Side-chain edits to a minibinder directed at a HicB-like antitoxin

The target was a HicB-like antitoxin.

Target sequence: MNYTATVTREGDMWLAEVPGLPGAHAYARTLSRLREELTDAVILSADLDDDADVGIEFQLDPKSTNQLIIDAFEVARQRVALRDKECQVVRQTAAVAKKLIADGWSVRDAAGALDVTPGRISQLVKQ

Starting binder sequence: APKIIRKMIKEILELIRKQKRELKKLEKKKSPGDKKELKRLLKKLDRLSKRYDKFKQRLADYAYKYLKKLLKKIRKL

Co-folded model of the target and the binder:
């Protein structure tokens, strides 16, 4: 289950809540601890199993005015988007590599077309 | 601050009340499968109680910090 949490900074503490899920809130000195505490809160508030796989995406409160924090969260969002796009391209590369090999292309030609190494083609088609 | 922490406490207390009602229903059933569910509910209540204590302590810390600031102003008169 994936949840979006609104995060704010107050003094030396981080606060988070999941909109629409009463009791799913936390506070902590670090974002790492905040994520742990909020995960626990979501499990309790949504009555999930203790071992439930809970995904939490932090979003900075739109009312935040600290530009350094705003910039940090924006950079982090951009880094996640790049990681997601890279994963997408890797999946696409593997799919096309398999089709090229099945269509009779050599490993070297498939590698050339996809701009990867021949060794990488061999890895991708085995998966 | 203190308003947000009070909201958090209120919501935790409502969850505790809900779990206590479920525990009471379980006691009335007294079926063979209830031991596992009883353990689950008791563990959940313990976790909620710990969160309640944490937020109450945070509220107390706010009150203490405010009192210290007030006393500091009085000393400078």
């Amino acid at each position: 289950m994936n949840y979006t949490a609104t995060v704010t900074r107050e003094g030396d503490m981080w606060l988070a809540e999941v909109p629409g899920l009463p009791g799913a809130h936390a506070y902590a000195r670090t974002l790492s601890r905040l994520r742990e505490e909020l995960t626990d809160a979501v499990i309790l508030s949504a009555d999930l199993d203790d071992d439930a796989d809970v995904g939490i995406e932090f979003q900075l409160d739109p009312k935040s005015t600290n530009q350094l924090i705003i910039d940090a969260f924006e950079v982090a969002r951009q880094r996640v988007a790049l990681r997601d796009k890279e994963c997408q391209v890797v999946r696409q590369t593997a799919a096309v590599a398999k089709k090229l090999i099945a269509d009779g292309w050599s490993v070297r030609d498939a590698a050339g077309a996809l701009d990867v190494t021949p060794g990488r083609i061999s890895q991708l088609v085995k998966q | 601050a203190p308003k947000i922490i009070r909201k958090m406490i209120k919501e935790i207390l409502e969850l505790i009340r809900k779990q206590k009602r479920e525990l009471k229903k379980l006691e009335k059933k007294k079926s063979p499968g209830d031991k596992k569910e009883l353990k689950r509910l008791l563990k959940k209540l313990d976790r909620l109680s710990k969160r309640y204590d944490k937020f109450k302590q945070r509220l107390a810390d706010y009150a203490y910090k405010y009192l210290k600031k007030l006393l500091k102003k009085i000393r400078k008169l």

All structures and changes in binding described here were predicted by computation, and none was measured experimentally.

1. The first round applied K54H and R58A to the binder's second helix, and predicted binding was about the same. K54 had formed a salt bridge with target E37 and hydrogen bonds with target Y27, whereas histidine only grazed both. A58 still lay against target Y27 but lacked the arginine's contact with target M13. A new salt bridge from binder K65 to target D12 may have offset these losses. The starting sequence remained the working design.

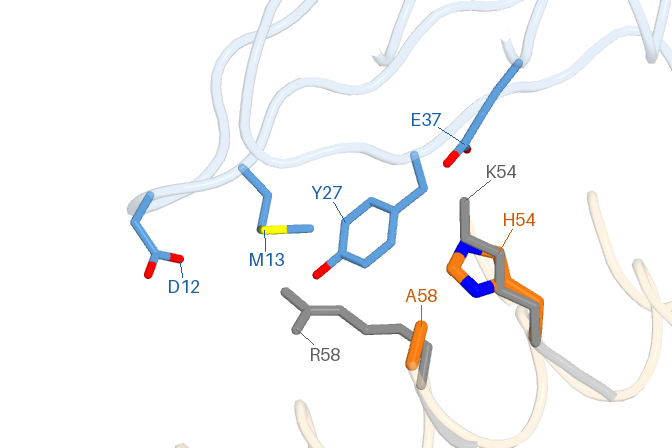
K54H and R58A, with old side chains in gray, new ones in orange, and target D12, M13, Y27 and E37 in blue. In every panel, a dashed line is a polar contact in that particular model; the discussion ignores those that don't recur across predictions.

2. Together, I4F, Q19K and E37R gave a better predicted binder. In the first helix, F4 kept the isoleucine's contact with target L15 and also reached target H25, while K19 formed a new salt bridge with target D47. Binder position 37 had no steady partner before or after. Broader aromatic packing and an added charge pair were both plausible contributors, and all three edits entered the working design.

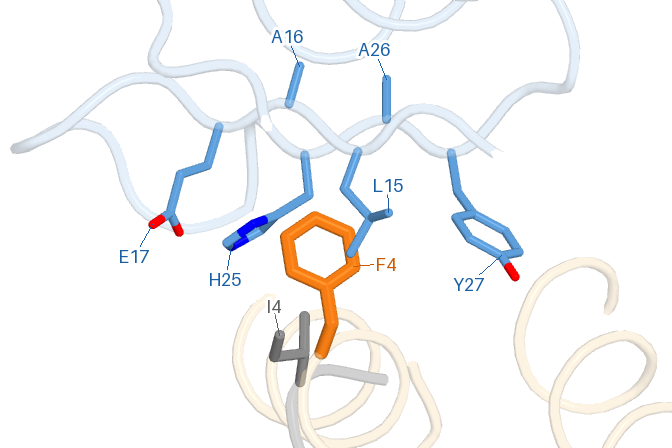
I4F beside target L15, A16, E17, H25, A26 and Y27.

3. K36D and R58A, both in the second helix, left predicted affinity essentially unchanged. Neither residue at position 36 engaged the target steadily. In the working design, R58 packed against target Y27, hydrogen-bonded to its backbone and paired with target E37, and alanine did none of this. As in the first round, the arginine appeared dispensable, although neither edit was kept.

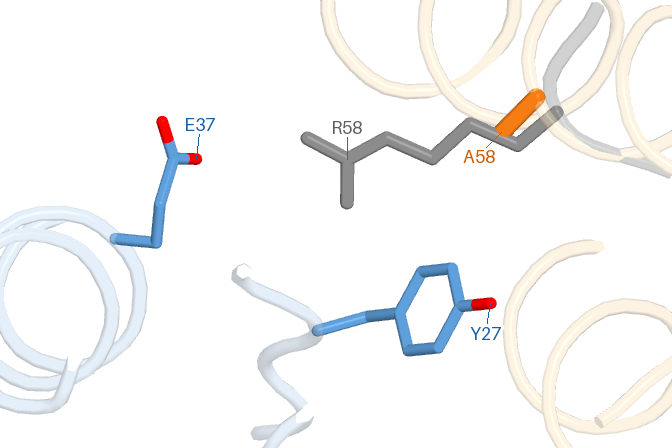
R58A with target Y27 and E37.

4. The variant carrying E11V, R40K and R47Y underperformed in silico. Binder E11 had hydrogen-bonded to target H25 and the backbone of target G23. Binder R40 had paired with target D49, and R47 with target D40 and D50. The variant could not be placed reliably, so its contacts were unknown. Valine's lack of a polar group and tyrosine's lack of positive charge offered two possible explanations. The edits were dropped.

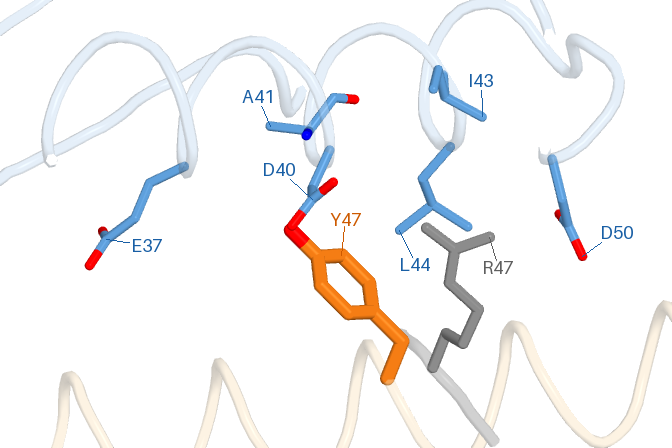
R47Y among target E37, D40, L44 and D50.

5. With K7E, L15P and K44E, predicted binding was far weaker, and no dependable binding arrangement emerged. The two lysines had formed salt bridges with target E17 and D47, respectively, so glutamates would be expected to turn attraction into repulsion. Binder L15 had rested on target S45, and proline there could also have distorted the first helix. These effects could not be separated, and the working design stood.

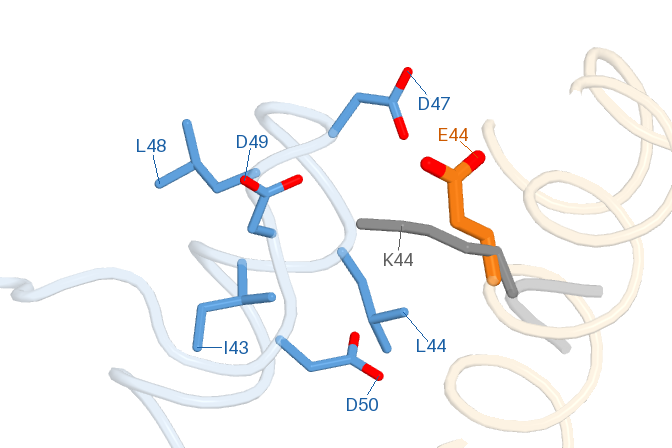
K44E near target L44, D47, L48 and D50, with the variant superimposed on the earlier design's pose.

6. K43W, K44R and R51Q were expected to reduce affinity and were not retained. Binder K43 had paired with target D50, and K44 had engaged target L44, D47 and L48. Binder R51 had lain across target A41 and L44 while hydrogen-bonding to the backbone of target H25. Removing two positive charges opposite an acidic surface may have been costly, but the variant's placement was too uncertain to show this.

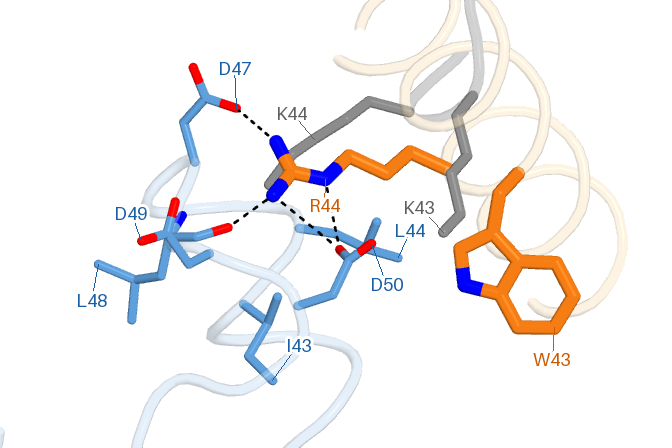
K44R and K43W near target L44, D47, L48, D49 and D50.

7. Combining F4L, K44R and R51W produced a poorer predicted binder, which was set aside. The edits removed the aromatic ring that had covered target L15 and H25, enlarged the basic residue beside target D47, and put a rigid indole where arginine had reached the target H25 backbone. Without a trustworthy model of the complex, the loss could not be traced to any one of them.

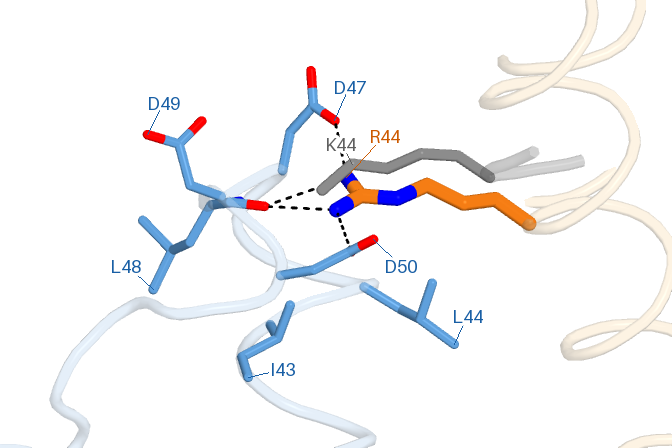
K44R alongside target I43, L44, D47, L48 and D50.

8. When R51A was paired with R58A, the modelled interface deteriorated. A51 lost the arginine's hydrogen bond to the target H25 backbone and its packing against target A41 and L44, while A58 retained only packing against target Y27. Since R58A had been tolerated in earlier combinations, truncation at position 51 was the likelier cause, though it was not tested alone. Both arginines stayed.

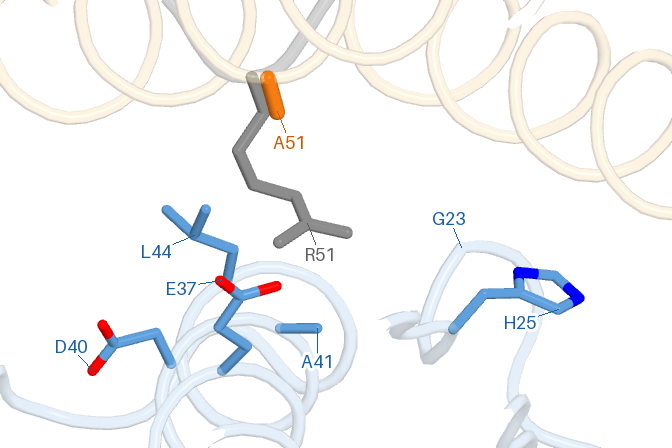
R51A facing target H25, E37, A41 and L44.

9. L48Y with R51N made little difference to predicted binding. Binder Y48 preserved the leucine's contact with target L44, extended to target A41 and hydrogen-bonded to the target G23 backbone. N51 gave up the arginine's contacts for a hydrogen bond with target E37, and the binder shifted on the surface. The tyrosine may have taken over some of the arginine's packing, but neither edit was carried forward.

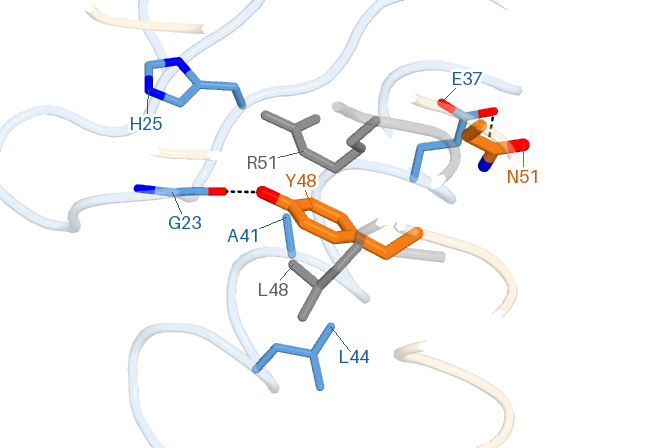
R51N and L48Y with target G23, H25, E37, A41 and L44, with the old binder superimposed on the new pose.

10. E11L and R51T yielded a much poorer predicted binder. The original side chains had tied both helices to the target backbone, E11 at target G23 and R51 at target H25. Leucine cannot make such a side-chain bond, and threonine has little of arginine's reach. Losing both links might explain why no convincing complex was obtained. The variant was discarded.

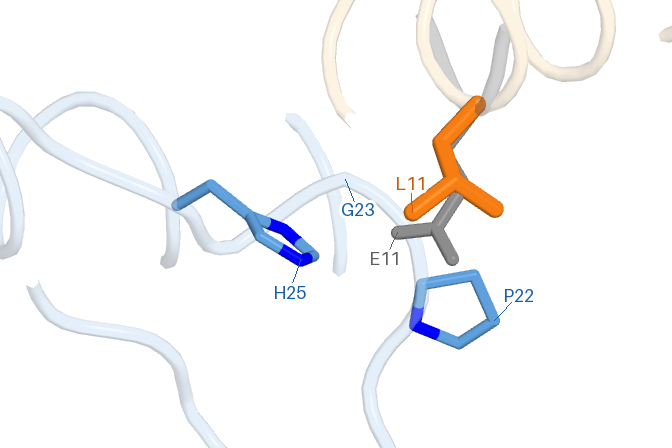
E11L next to target P22, G23 and H25.

11. Predicted binding was weaker after L15F and K43R, so the working design was unchanged. Binder L15 had packed against target S45, and binder K43 had formed a salt bridge with target D50. Arginine conserves the charge, which cast some suspicion on the bulkier phenylalanine, but the variant had no reliable orientation from which to judge either edit.

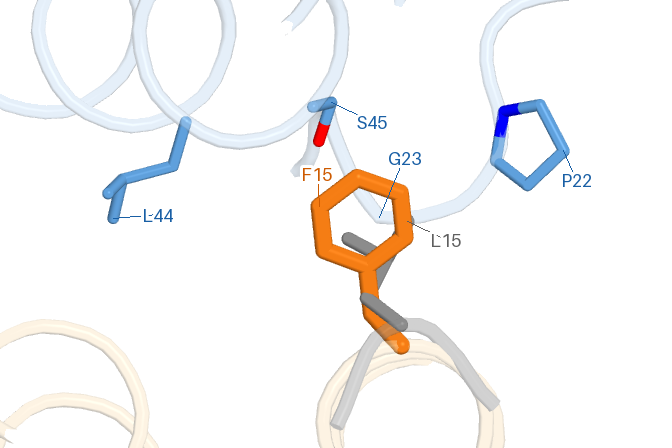
L15F near target P22, G23, L44 and S45.

12. The L15H and Y62F variant underperformed in silico and was not adopted. H15 still touched target S45, as leucine had. In the second helix, Y62 had packed against and hydrogen-bonded to target Y27, whereas phenylalanine, lacking the hydroxyl, scarcely reached it. Binder R51 also lost contact with target L44. Either the missing hydroxyl or a less suitable fit at position 15 could have been responsible.

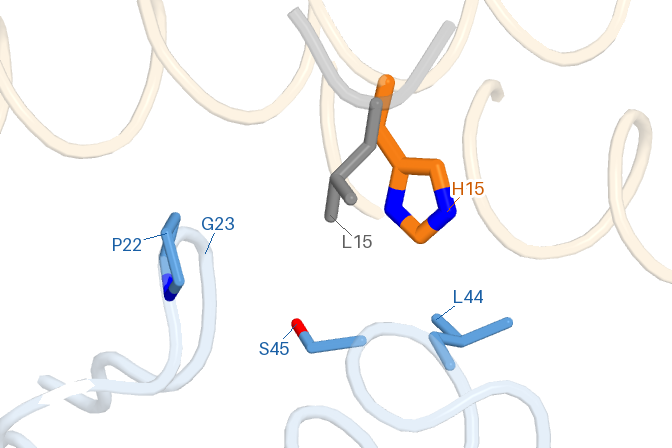
L15H with target P22, G23, L44 and S45.

13. With A1M and K50R, the modelled interface improved. At the binder's N-terminus, M1 kept the alanine's backbone hydrogen bond to target E10 and its contact with target Y27, and added packing against target M13 and L15. Nearby, binder F4 gained contacts with target A26 and Y27. Binder position 50 had no lasting contact in either form, suggesting that the benefit came from methionine covering a hydrophobic patch. Both edits joined the working design.

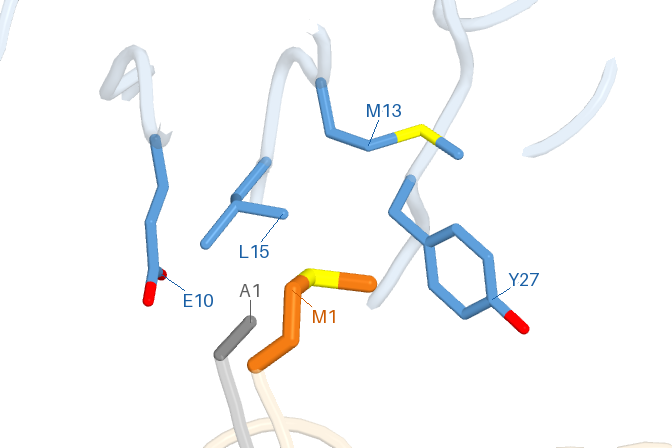
A1M beside target E10, M13, L15 and Y27.

14. Three edits in the first helix, F4P, M8I and E11G, weakened predicted binding. F4 had spanned target L15, H25, A26 and Y27, but proline only brushed target E10 and L15. Glycine lost the glutamate's hydrogen bonds to target G23 and H25. I8 kept the methionine's contacts with target H25 and Y27 and added target A26, so the other two edits, both unfavorable to helices, seemed the likelier causes. None was kept.

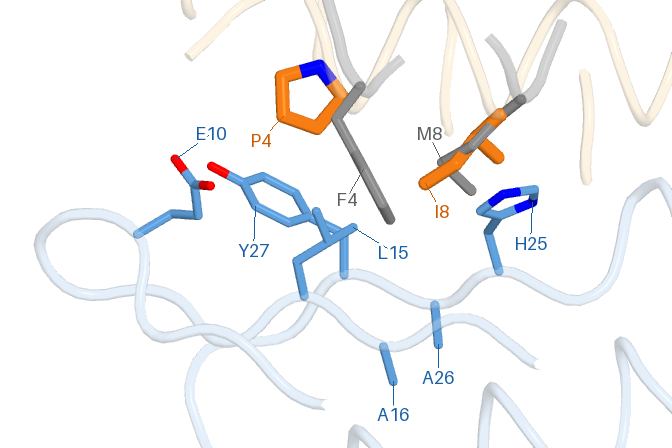
F4P and M8I against target E10, L15, H25, A26 and Y27.

15. E11I and R47L were expected to reduce affinity. I11 packed against target P22 and G23 without the glutamate's hydrogen bonds, and L47 maintained contact with target L44 without the arginine's salt bridge to target D50. Nonpolar contact apparently did not make up for the polar interactions at one or both sites, and the original residues were retained.

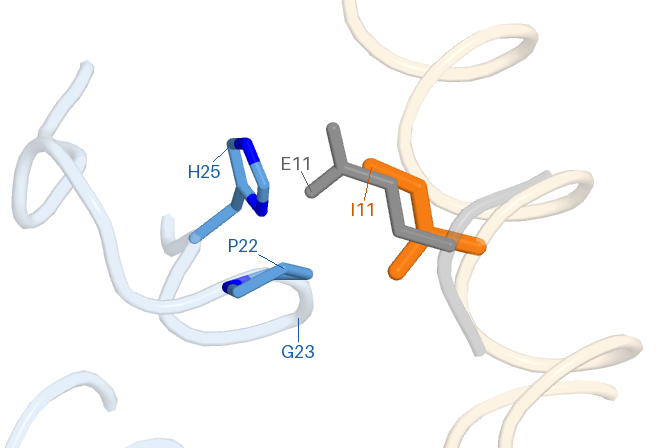
E11I facing target P22, G23 and H25.

16. F4V combined with E11W made the modelled interface deteriorate sharply. Valine touched only target L15, giving up the phenylalanine's coverage of target H25, A26 and Y27. W11 packed against target P22, G23 and S45 and hydrogen-bonded to the P22 backbone, but lacked the glutamate's bonds to target G23 and H25. Its added bulk did not appear to compensate for the combined losses, and the pair was rejected.

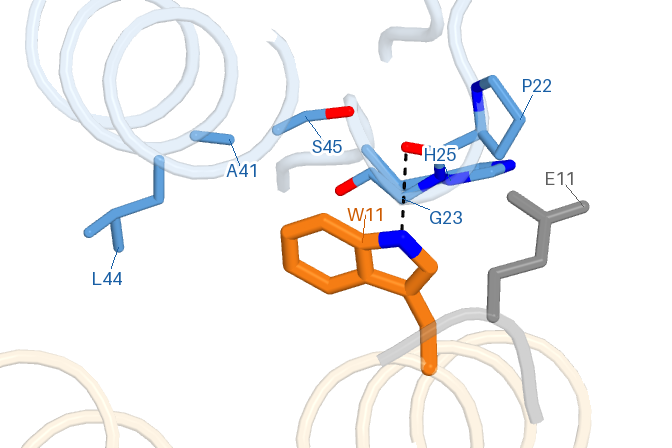
E11W among target P22, G23, H25 and S45.

17. The variant with M8A and K44L outperformed the working design in silico and replaced it. A8 still touched target H25 but lost the methionine's contact with target Y27. Binder K44, which by then paired with target D50 and hydrogen-bonded to the target L48 backbone, gave way to a leucine packed against the target's own L44. Elsewhere, binder F4 reached target A16 and binder R37 paired with target D47, although binder E11 lost its hydrogen bond to target H25. The gain could have come from leucine packing, from closer seating around the small alanine, or from both.

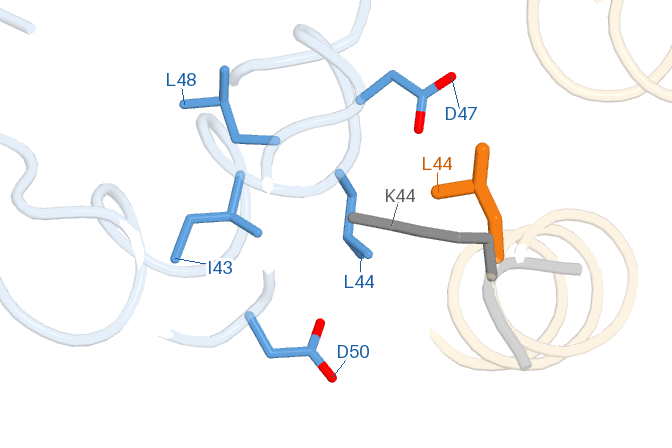
K44L beside target I43, L44, D47, L48 and D50.

18. After K19H and R51Q, predicted binding stayed at about the same level. H19 lost the lysine's salt bridge with target D47. Q51 made only glancing contact with target H25 and A41, in place of the arginine's hydrogen bond and packing. The contacts did not explain this tolerance, which suggested that neither original residue was essential in this background. The edits were not taken up.

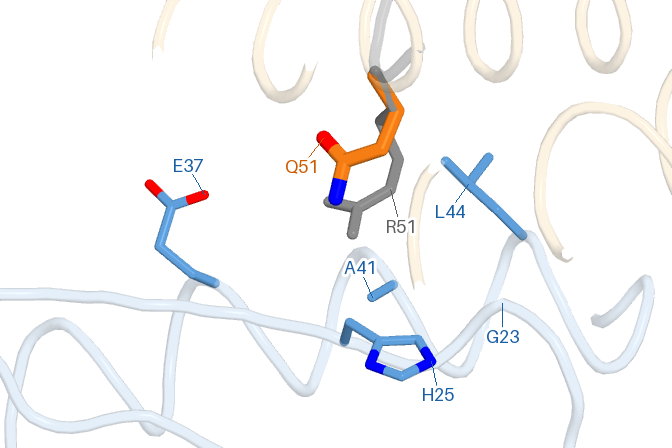
R51Q near target H25, E37, A41 and L44.

19. E11R, F55A and R58F were expected to reduce affinity greatly. R11 lay against target P22 and H25 but lacked the glutamate's hydrogen bond to the target G23 backbone. F55 had covered target H25 and Y27, whereas alanine hardly reached the latter. F58 kept the arginine's contact with target Y27 and added target M13, apparently too little to balance the losses. The working design was kept.

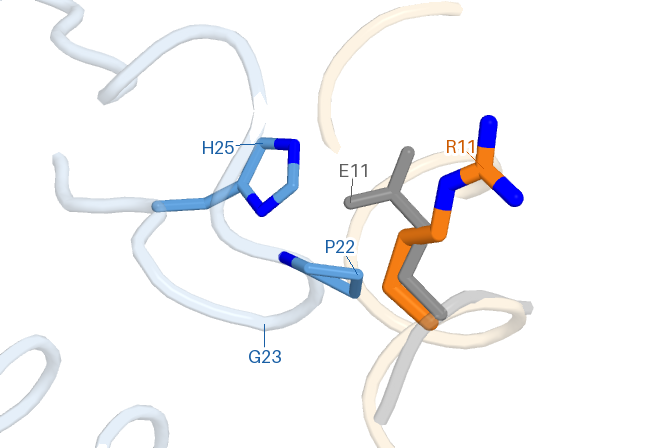
E11R alongside target P22, G23 and H25.

The best design overall came from round 17. It carried A1M, I4F, M8A, Q19K, E37R, K44L and K50R, had a confidently modelled interface, and was a far better predicted binder than the starting sequence.

Final binder sequence: MPKFIRKAIKEILELIRKKKRELKKLEKKKSPGDKKRLKRLLKLLDRLSRRYDKFKQRLADYAYKYLKKLLKKIRKL

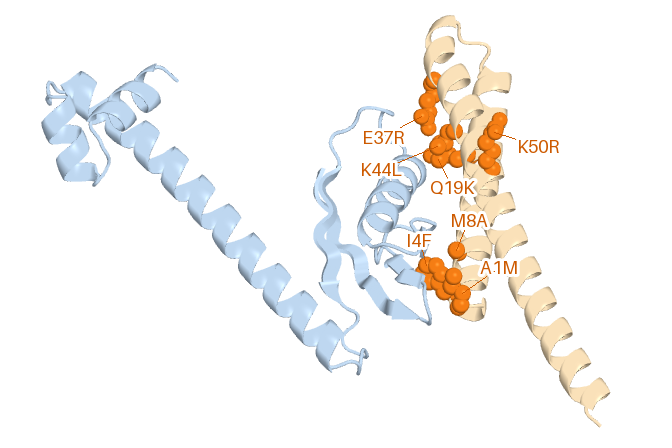
The whole final complex, with the target in pale blue, the binder in pale orange, and side chains that differ from the start as orange spheres.

The predictions favored hydrophobic coverage of the target's strands around M13, L15, H25 and Y27. The binder supplied this through methionine at position 1 and phenylalanines at 4 and 55, with alanine sufficient at 8. Beside this patch, glutamate was favored at binder position 11, where it hydrogen-bonded to the target G23 backbone, and leucine at 15, against target S45. Every variant that replaced binder F4, E11 or L15 had weaker predicted binding, although each also carried other edits.

Around target L44, the favored arrangement was leucine at binder positions 44 and 48, bordered by basic residues at 19, 37, 40, 43 and 47 that faced target D47, D49 and D50. Not every charge pair was needed, as the tolerated replacements of binder K19, K54 and R58 indicated. Binder R51 offered both packing and a hydrogen bond, yet asparagine or glutamine could stand in for it in some combinations. The predictions argued against acidic residues opposite the target's carboxylates, proline or glycine in the first helix, smaller side chains at the aromatic positions, and any tested substitute for the binder's E11.